# Tuning an antibody against an arginine-rich protein surface

How should an antibody meet a surface that is crowded with positive charge, yet also has small greasy patches and an acidic loop? The target is an MGMT family protein from unclassified Paenibacillus. The binder is an antibody variable fragment with one heavy and one light chain. Every structure and every change in binding below is calculated by a model that scores predicted interfaces; nothing here is measured.

Target sequence: MQPFTRRAVAVIRSIPAGKVMTYAQIAEAAGSRRGARQVVRILHSLSESQRLPWHRVVDAQGRLVIADEEARFTQRIRLLEEGVEVGADDRIDLATYRHFPDVPLPEDAPPEDALPDELDDDEI

Starting binder, heavy then light chain: VH: EVQLVESGGGLVQPGGSLRLSCAASGYTFSSNIMNWVRQAPGKGLEWVGMIRPSSGNTRYNQKFKDRFTISVDKSKNTLYLQMNSLRAEDTAVYYCARIMDSEEDDVFDYWGQGTLVTVSS VL: DIQMTQSPSSLSASVGDRVTITCRASKTVFFFLAWYQQKPGKAPKLLIYSASVLQSGVPSRFSGSGSGTDFTLTISSLQPEDFATYYCQQDFETPWTFGQGTKVEIK

The predicted pose of the binder on its target:
């Protein structure tokens, strides 16, 4: 498991019930400001095997963006069960529900000025 | 107002070289990833590559990696495309485009007017 | 490389019509999908990013939907200034790739 992946998994696990984080927040906390796409890949590949609270991850607009409709409905229900309001348009008020993790910057973080595809070829 | 102005297009023979320029204004040049995108006459859009001006780090569409070089001159707020070993299929309008300042998106919010490169004998 | 296929390649429509354009990716791009409008002799203009987020200054008659591999751009009531070519673009994985375009013409 790559160092970024280990950190991202740890950040995702840390999201409290009743709160959410964005893909970009998780990526930054895991050490790459441009790593949102890799967080999407990590959640897609590892959520089941690592038992991640994937339902607590939303996009920068607060949207539930999982392509599979059954999974997106499951996400909605789990958030509602945790007391998170989800609008009819699958949108969450980030001002109310965003979690801000207290995670120090990793020593092996990529440079701040990395390109969008910096992690595209990395293994999970 | 953000403005991007390309120049340096023209007629060139196959095997020739040409350098395109993109003068940027109306924003902090070093804060956005810059791109070249081309469009052959009557055809769709094709991404050439990108550069982060603050670092000089580049990425290329593999199709162009050995022939095209992207660079910047930060003191002139100018993006460049050096094109070598030009072929007829490189005939296109070349646009510079800015990646939007966004956490999760790499989409082009501002484009120049384009400059035409014609590769013909 | 991720291939983006638009449908239809062209269409004819009247002012006031509802227009729907589709874009299909050869593999999932999740929500990393943008739409551009291009008029003859002009650069493309960003309309929509992240599949459904409207760019600032773009009229609300434009909307985007979809995720994964299948995406739709809708113009709810076509206006004279909307006759143009429309392109989708994925920004999930380099090289960034565009659909072949859909030309919307006056009927």
């Amino acid at each position: 498991m790559q160092p970024f992946t280990r950190r991202a998994v740890a950040v995702i696990r840390s999201i409290p019930a009743g709160k959410v984080m964005t893909y970009a927040q998780i990526a930054e906390a895991a050490g790459s400001r441009r790593g949102a796409r890799q967080v999407v890949r990590i959640l897609h590949s590892l959520s089941e095997s690592q038992r991640l609270p994937w339902h607590r991850v939303v996009d920068a607009q607060g949207r539930l963006v999982i392509a599979d409709e059954e999974a997106r409905f499951t996400q909605r229900i789990r958030l509602l069960e945790e007391g998170v309001e989800v609008g009819a348009d699958d949108r969450i008020d980030l001002a109310t529900y965003r979690h801000f993790p207290d995670v120090p910057l990793p020593e092996d973080a990529p440079p701040e000025d990395a390109l969008p595809d910096e992690l595209d070829d990395d293994e999970i | 107002e953000v403005q991007l102005v390309e120049s340096g297009g023209g007629l060139v023979q196959p095997g020739g070289s040409l350098r395109l320029s993109c003068a940027a204004s109306g924003y902090t040049f070093s804060s956005n990833i810059m791109n070249w995108v081309r469009q052959a006459p009557g055809k769709g859009l094709e991404w050439v590559g990108m550069i982060r001006p603050s670092s000089g780090n580049t990425r290329y569409n593999q199709k162009f990696k050995d022939r095209f070089t992207i660079s910047v001159d930060k003191s002139k707020n100018t993006l460049y495309l050096q094109m070598n070993s030009l072929r007829a299929e490189d005939t296109a309008v070349y646009y510079c485009a800015r990646i939007m300042d966004s956490e999760e998106d790499d989409v082009f919010d501002y484009w120049g007017q384009g400059t035409l490169v014609t590769v013909s004998s | 490389d991720i291939q983006m296929t638009q449908s239809p390649s062209s269409l004819s429509a009247s002012v006031g019509d509802r227009v729907t354009i589709t874009c299909r990716a050869s593999k999932t791009v999740f929500f990393f999908l943008a739409w551009y409008q291009q008029k003859p002799g002009k650069a493309p203009k960003l309309l929509i990013y992240s599949a459904s987020v409207l760019q600032s200054g773009v009229p609300s008659r434009f909307s985007g939907s979809g995720s994964g591999t299948d995406f739709t751009l809708t113009i709810s009531s076509l206006q004279p200034e909307d006759f143009a070519t429309y392109y989708c673009q994925q920004d999930f994985e380099t090289p960034w790739t565009f659909g072949q375009g859909t030309k919307v013409e006056i009927k």

Residues are numbered sequentially along each chain, not by an antibody scheme. On the target, Arg33, Arg34, Arg37, Arg41 and Arg63 supply positive charge. Val40 and Val65 offer greasy surface, as do Leu115 and Pro116, which sit beside the acidic Asp113, Asp117 and Glu118. In the starting model, light Phe30, Phe31 and Phe32 cover the valine region, heavy Asp106 and light Asp91 pair with target arginines, and heavy Ile33 and Met50 rest on Leu115 and Pro116. Each mutant below is built on the current lead, which at first is this starting design.

## Heavy glutamate 104 to tyrosine, light tryptophan 96 to phenylalanine

This mutant pairs a mutation in the third heavy loop with one in the third light loop, and predicted affinity falls sharply. The starting design stays the lead. There, the heavy Glu104 side chain hydrogen-bonds to the backbone of target Ala24 and Ala60, while light Trp96 lies against target Pro116. The model cannot place the mutant reliably, so its new contacts are unknown. Losing the glutamate's hydrogen bonds may contribute, but the two mutations are not separated.

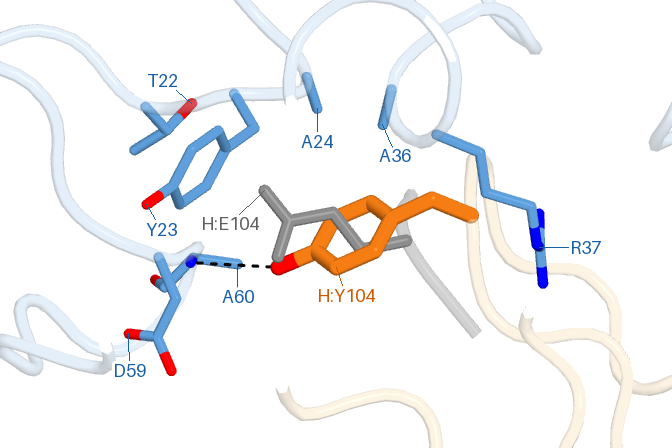
Heavy glutamate 104 (gray) to tyrosine (orange), with target residues including Tyr23, Ala24, Asp59 and Ala60 in blue. In every panel, a dashed line is a polar contact in that particular model; the text goes by what most predictions agree on, which may be fewer bonds.

## Heavy isoleucine 33 to asparagine, light phenylalanine 32 to aspartate

With these two mutations, in the first loops of both chains, the mutant comes out far behind in the prediction, and the lead is unchanged. Heavy Ile33 packs against target Leu115 and Pro116; light Phe32 covers target Arg37 and Val40. Again no dependable pose emerges. Both replacements are polar where the originals are greasy, which probably costs contact with the target's nonpolar surface.

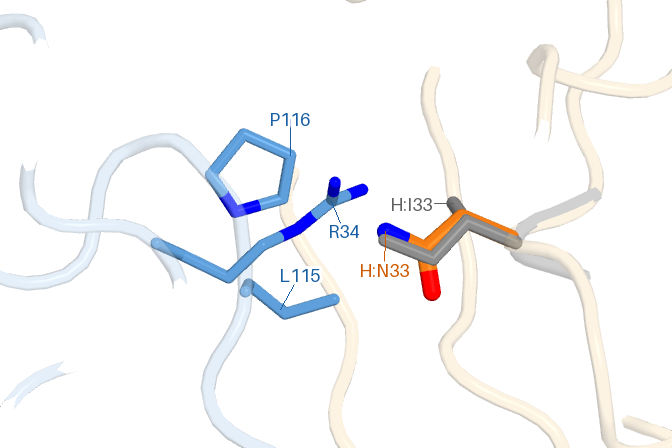
Heavy isoleucine 33 to asparagine, laid onto the earlier design's pose, near target Arg34, Leu115 and Pro116.

## Heavy arginine 52 to glutamine, light valine 53 to threonine

Together, these second-loop mutations are expected to help, and the mutant becomes the current lead. Heavy Arg52 hydrogen-bonds to the backbone of target Asp113 and Ala114, but it also sits close to target Arg34, positive beside positive. Gln52 gives up those hydrogen bonds and keeps its packing on Asp113. Light Val53 packs on target Gln61, whereas Thr53 hydrogen-bonds to target Arg63. Relief of the charge clash is a likely reason, though the threonine may share the credit.

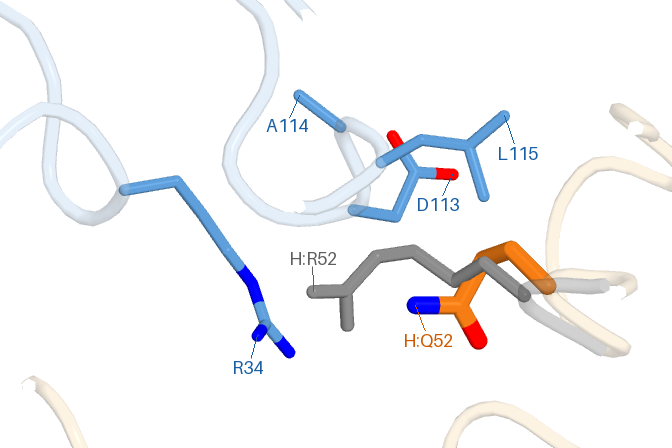
Heavy arginine 52 to glutamine, beside target Arg34, Asp113, Ala114 and Leu115.

## Heavy serine 102 to glycine, light phenylalanine 92 to tyrosine

Predicted affinity falls for this mutant, which combines two third-loop mutations, so the lead stays. Heavy residue 102 has no steady target contact before or after. Light Tyr92 keeps its backbone hydrogen bond to target Arg37 and its packing on Arg37 and Arg41, and even adds a hydrogen bond to Arg41. Light Thr94 gains a backbone hydrogen bond to target Asp117. These contacts do not explain the drop.

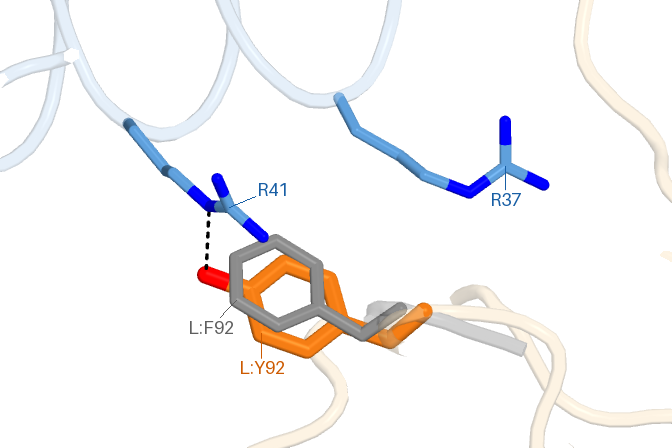
Light phenylalanine 92 to tyrosine, beside target Arg37 and Arg41.

## Heavy glutamine 52 to lysine, light phenylalanine 92 to tyrosine

Here the same tyrosine is joined by a lysine in the second heavy loop, and the pair is expected to hurt badly. The lead does not change. Lys52 still packs on target Asp113 and gains a hydrogen bond to the backbone of target Glu112. Tyr92 keeps its backbone hydrogen bond to target Arg37 but now packs only on Arg41. Nearby, heavy Ser54 loses its hydrogen bond to Asp113, and heavy Arg59 its packing on Asp117. Those losses may outweigh the gains, but neither mutation can be blamed alone.

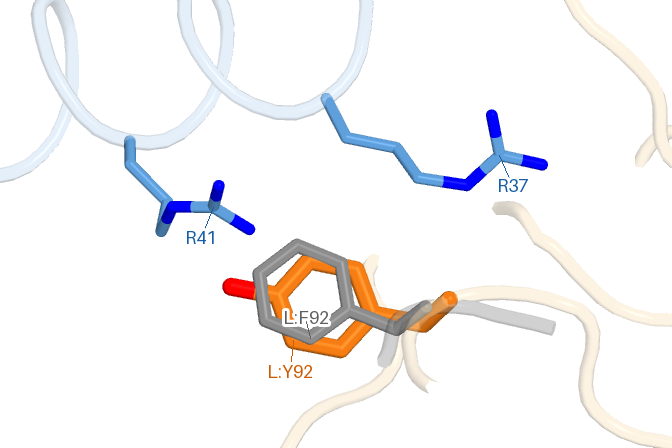
Light phenylalanine 92 to tyrosine, in the mutant that also carries heavy lysine 52, with target Arg37 and Arg41.

## Heavy glutamine 52 to lysine, light threonine 53 to valine

Lysine 52 returns, now with light residue 53 restored to valine, and this mutant comes out behind in the prediction. The lead is kept. This time Lys52 makes only slight contact with target Leu115 and loses the glutamine's packing on Asp113. Val53 packs on target Gln61 but cannot keep threonine's side-chain hydrogen bond to target Arg63. A plausible reason is that less polar contact remains at both places, despite a new backbone hydrogen bond from heavy Glu104 to target Arg37.

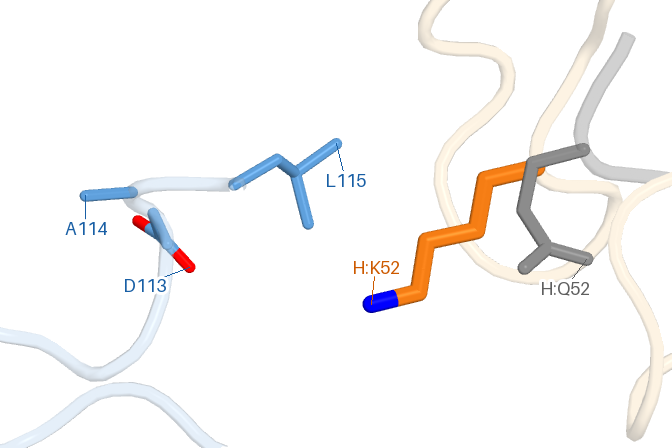
Heavy glutamine 52 to lysine, near target Asp113, Ala114 and Leu115.

## Heavy methionine 50 to threonine, heavy serine 54 to arginine

Predicted affinity holds roughly level for this pair from the second heavy loop, and the mutant is not carried forward. Met50 packs on target Leu115 and Pro116; the shorter Thr50 only grazes them. Arg54 loses serine's hydrogen bond to target Asp113 and touches Glu112 and Asp113 lightly. Elsewhere, heavy Glu104 and light Thr94 gain backbone hydrogen bonds to target Arg37 and Asp117, while heavy Arg59 and Asp106 lose some packing. Gains and losses may simply offset each other.

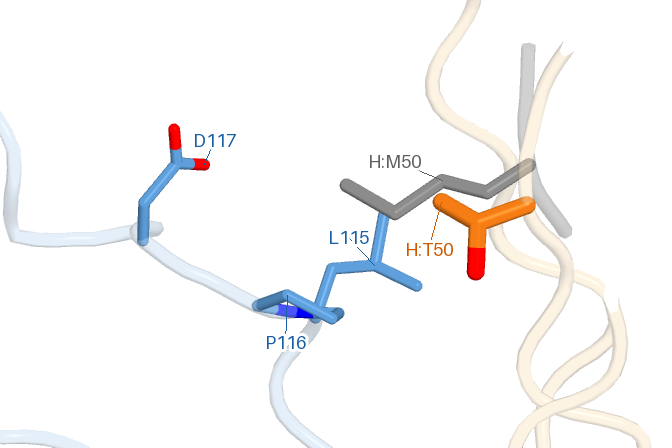
Heavy methionine 50 to threonine, beside target Leu115, Pro116 and Asp117.

## Heavy isoleucine 33 to leucine, light phenylalanine 30 to valine

Both mutations keep a greasy side chain, yet the mutant falls far behind in the prediction, and the lead stands. Heavy Leu33 packs on target Arg34 and Pro116, no longer on Leu115. Light Phe30 packs on target Val40 and His44; Val30 makes only glancing contact with Val40 and Val65. Light Thr53 also loses its hydrogen bond to target Arg63. Valine's smaller size probably leaves less surface covered, and a new salt bridge from heavy Asp101 to target Arg33 does not make up for it.

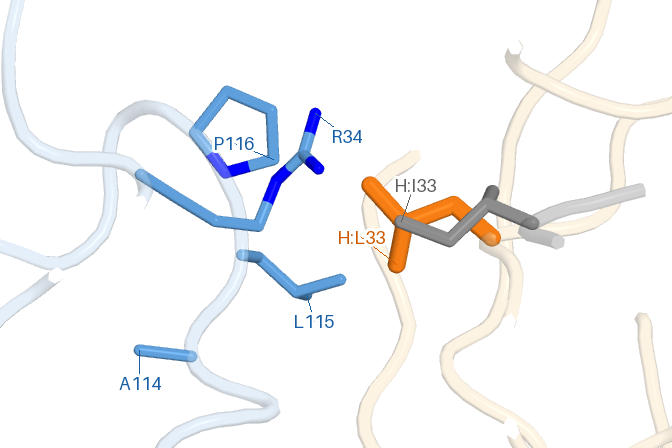
Heavy isoleucine 33 to leucine, near target Arg34, Ala114, Leu115 and Pro116.

## Heavy serine 102 to isoleucine, light phenylalanine 31 to asparagine, light phenylalanine 92 to valine

This triple mutant is expected to hurt severely, leaving the lead in place. Heavy residue 102 again has no steady contact. Light Phe31 packs on target Tyr23, Val40 and Val65, but Asn31 reaches only Val65. Val92 loses both the packing and the backbone hydrogen bond at target Arg37, forming a backbone hydrogen bond to Arg41 instead. Heavy Asp106 loses its salt bridge with target Arg34. The removal of two aromatic rings is a reasonable suspect.

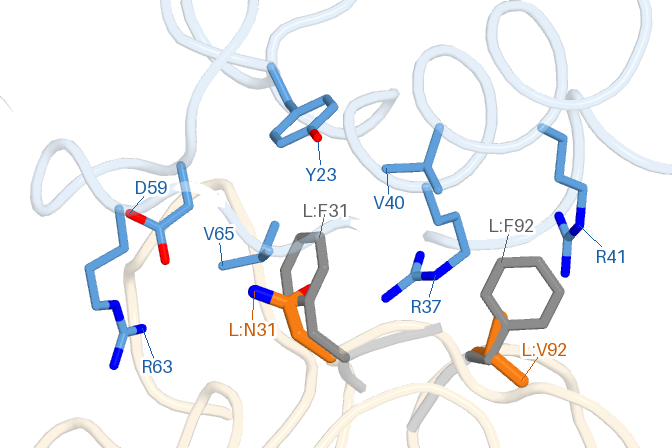
Light phenylalanine 31 to asparagine and light phenylalanine 92 to valine, with target Tyr23, Arg37, Val40, Arg41 and Val65 among the residues drawn.

## Heavy isoleucine 33 to serine, light serine 52 to tryptophan

One mutation shrinks a side chain and the other greatly enlarges one; predicted affinity drops a long way, and the lead remains. Heavy Ser33 has no steady contact where Ile33 packed on target Leu115 and Pro116. Light Trp52 packs on target Arg63 but loses serine's hydrogen bond to it. Heavy Met50 and Asn57 also lose packing on Pro116 and Leu115, respectively. Less greasy contact on this patch is a likely cause, although the tryptophan may contribute.

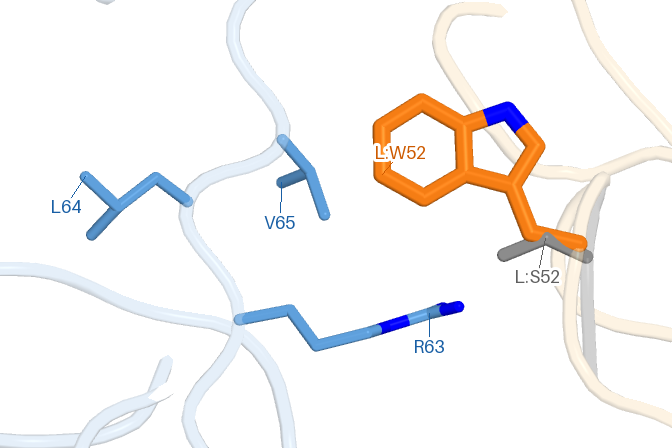
Light serine 52 to tryptophan, beside target Arg63, Leu64 and Val65.

## Heavy serine 55 to leucine, heavy asparagine 57 to leucine, heavy aspartate 105 to tryptophan

Three larger, greasier side chains enter the heavy chain, and the mutant comes out far behind in the prediction. The lead is unchanged. Leu55 only skims target Ala114. Leu57 packs on target Ala114 and Leu115, where Asn57 packs on Leu115 alone, and Trp105 lies on target Asp59. Meanwhile, heavy Ile33 loses its packing on Pro116. The added contacts evidently do not pay in the model, and the contact changes only partly show why.

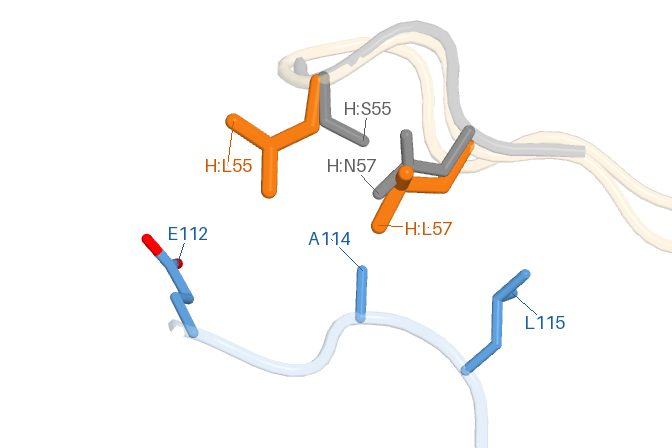
Heavy asparagine 57 to leucine and heavy serine 55 to leucine, with the old binder laid onto the new pose, near target Glu112, Ala114 and Leu115.

## Light phenylalanine 32 to arginine, light glutamate 93 to phenylalanine

These two light-chain mutations are expected to hurt greatly, and the lead stays. Phe32 packs on target Arg37 and Val40, while Glu93 makes only slight contact with target Asp120. The model finds no trustworthy placement for the mutant. Like the aspartate tried earlier at position 32, arginine replaces an uncharged aromatic ring with a charged chain, which probably suits the contact with Val40 poorly.

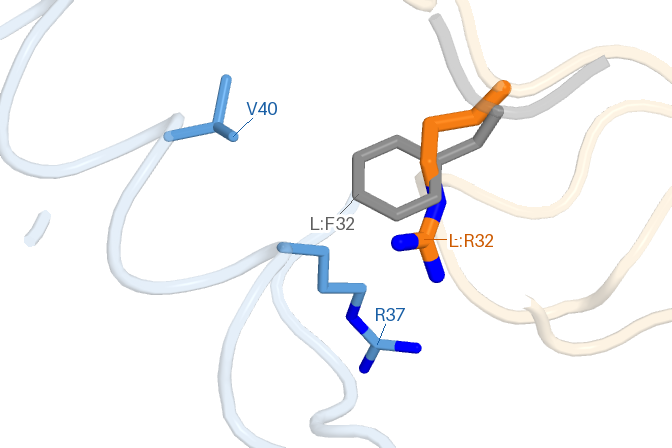
Light phenylalanine 32 to arginine, near target Arg37 and Val40.

## Light phenylalanine 31 to arginine, light aspartate 91 to serine

Predicted affinity falls steeply when these mutations are combined, so the lead holds. Arg31 still packs on target Val65 but loses Tyr23 and Val40, and it sits near target Arg63 with the same charge. Ser91 loses both the salt bridge and the backbone hydrogen bond that Asp91 makes with target Arg37. New salt bridges from heavy Glu103 to target Arg33 and light Glu93 to target Arg41 do not rescue it. Adding positive charge and removing negative charge beside arginines is a likely problem.

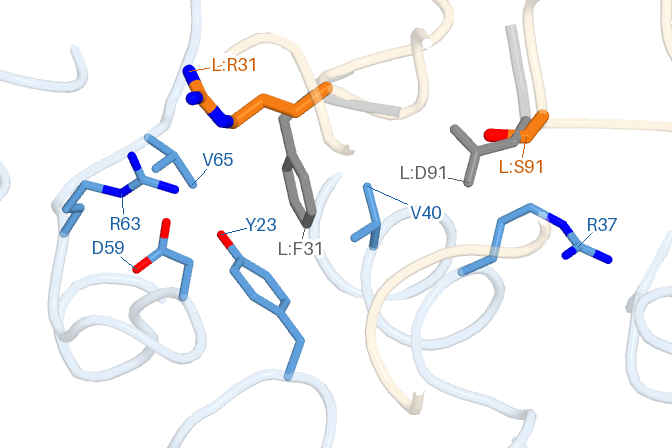
Light phenylalanine 31 to arginine and light aspartate 91 to serine, with target Tyr23, Arg37, Val40, Arg63 and Val65 among the residues drawn.

## Heavy isoleucine 33 to glutamate, heavy glutamine 52 to tyrosine, heavy glutamate 104 to tryptophan

This heavy-chain triple mutant lands far behind in the prediction and is set aside. In the lead, Ile33 packs on target Leu115 and Pro116, Gln52 packs on target Asp113, and the Glu104 side chain hydrogen-bonds to the backbone of target Ala24 and Ala60. No reliable pose shows what replaces them. Putting a charge at position 33, on a greasy patch, may be costly, but the three effects cannot be divided.

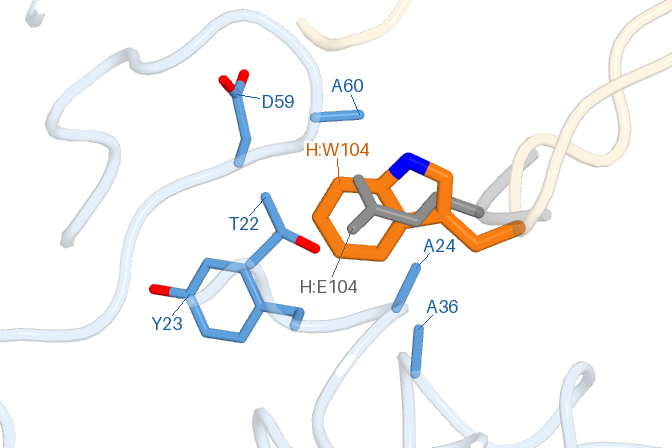
Heavy glutamate 104 to tryptophan, with target Tyr23, Ala24, Asp59 and Ala60 among the residues drawn.

## Heavy aspartate 106 to isoleucine, light serine 50 to glutamine

For this mutant, predicted affinity falls by a wide margin, and the lead is retained. Ile106 keeps the packing on target Arg37 and Pro116 but loses aspartate's salt bridges with target Arg34 and Arg37. Light Gln50 gives up serine's backbone hydrogen bond to target Arg63 and only brushes Ala60 and Arg63. The missing negative charge between two arginines is the likeliest reason, with some doubt because position 50 changed too.

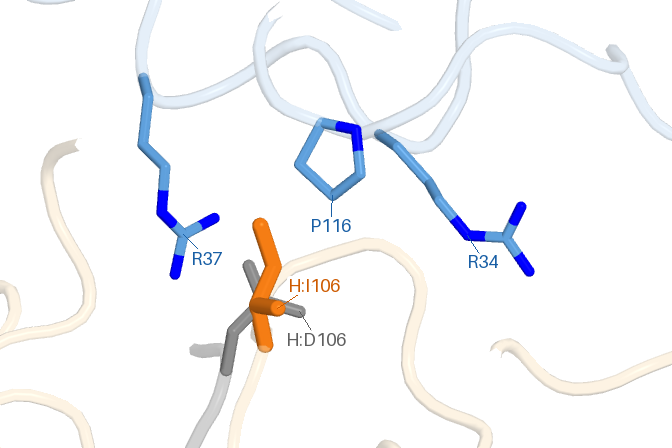
Heavy aspartate 106 to isoleucine, beside target Arg34, Arg37 and Pro116.

## Heavy glutamate 103 to glycine, heavy aspartate 105 to serine

Two acidic residues leave the third heavy loop, and the mutant comes out ahead in the prediction, becoming the current lead. Glu103 packs on target Ala24; Gly103 only lightly touches Ala24, Arg33 and Ala36. Residue 105 stays in slight contact with target Arg37. Heavy Asp101 now forms salt bridges with target Arg33 and Arg34, and heavy Ile33 also packs on Arg34. The new salt bridges may explain the gain, but the two mutations remain untested apart.

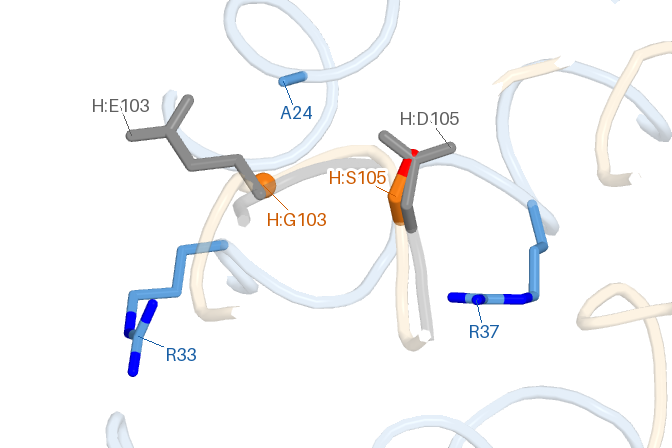
Heavy glutamate 103 to glycine and heavy aspartate 105 to serine, near target Ala24, Arg33 and Arg37.

## Heavy isoleucine 99 to alanine, heavy serine 102 to threonine, heavy glutamate 104 to tyrosine

With all three mutations in the third heavy loop, predicted affinity rises, and this mutant takes over as the lead. Residues 99 and 102 have no steady target contact in either version. The Glu104 side chain hydrogen-bonds to the backbone of target Tyr23, Ala24 and Ala60, and packs beside Asp59. Tyr104 instead packs on Ala24 and Ala60 and hydrogen-bonds to target Gln61. An uncharged aromatic may suit this spot now, but the same tyrosine sat in a failed pair earlier, so its partners or the altered loop may matter.

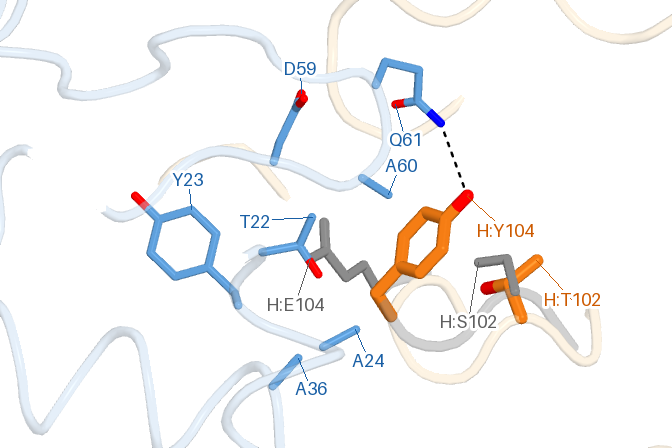
Heavy glutamate 104 to tyrosine and heavy serine 102 to threonine, with target Tyr23, Ala24, Ala60 and Gln61 among the residues drawn.

## The final design

This last mutant is the overall best, with a predicted affinity far above the starting design's. It combines the three sets of mutations that were carried forward.

Final binder, heavy then light chain: VH: EVQLVESGGGLVQPGGSLRLSCAASGYTFSSNIMNWVRQAPGKGLEWVGMIQPSSGNTRYNQKFKDRFTISVDKSKNTLYLQMNSLRAEDTAVYYCARAMDTGYSDVFDYWGQGTLVTVSS VL: DIQMTQSPSSLSASVGDRVTITCRASKTVFFFLAWYQQKPGKAPKLLIYSASTLQSGVPSRFSGSGSGTDFTLTISSLQPEDFATYYCQQDFETPWTFGQGTKVEIK

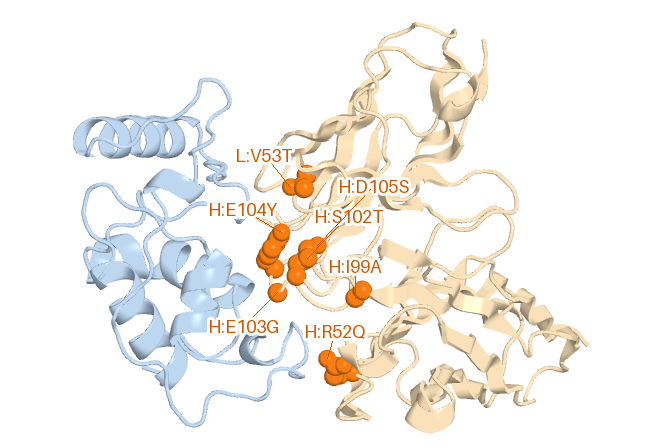
The whole final complex, target pale blue and binder pale orange, with the side chains that differ from the start as orange spheres.

## What this target wants from a binder

The predictions favor negative charge placed precisely against the target's arginines. Heavy Asp106 pairs with Arg34 and Arg37, and light Asp91 with Arg37; the mutants that remove either one fall far behind. More acid is not automatically better, since the mutant that loses heavy Glu103 and Asp105 comes out ahead.

Light positions 30, 31 and 32 appear to want phenylalanine against Tyr23, Arg37, Val40, His44 and Val65. Every smaller, polar or charged replacement tried there belongs to a much weaker mutant, though always with a partner mutation. Light Phe92 also looks best left alone: tyrosine and valine both appear only in weaker mutants.

At Leu115 and Pro116, heavy Ile33 seems hard to replace, as asparagine, leucine, serine and glutamate all come in mutants that drop sharply. Heavy Met50 looks more tolerant. Beside Asp113, an uncharged polar glutamine at heavy 52 is favored over arginine or lysine, and light Thr53 suits Arg63 through its hydrogen bond. Heavy 104 can carry tyrosine against Ala24, Ala60 and Gln61, but perhaps only in the right loop.

The main things to avoid are positive charge near the arginines, polar or charged groups on the greasy patches, and bulk added for its own sake. Because every mutant combines mutations, these remain predicted preferences, best tested one change at a time.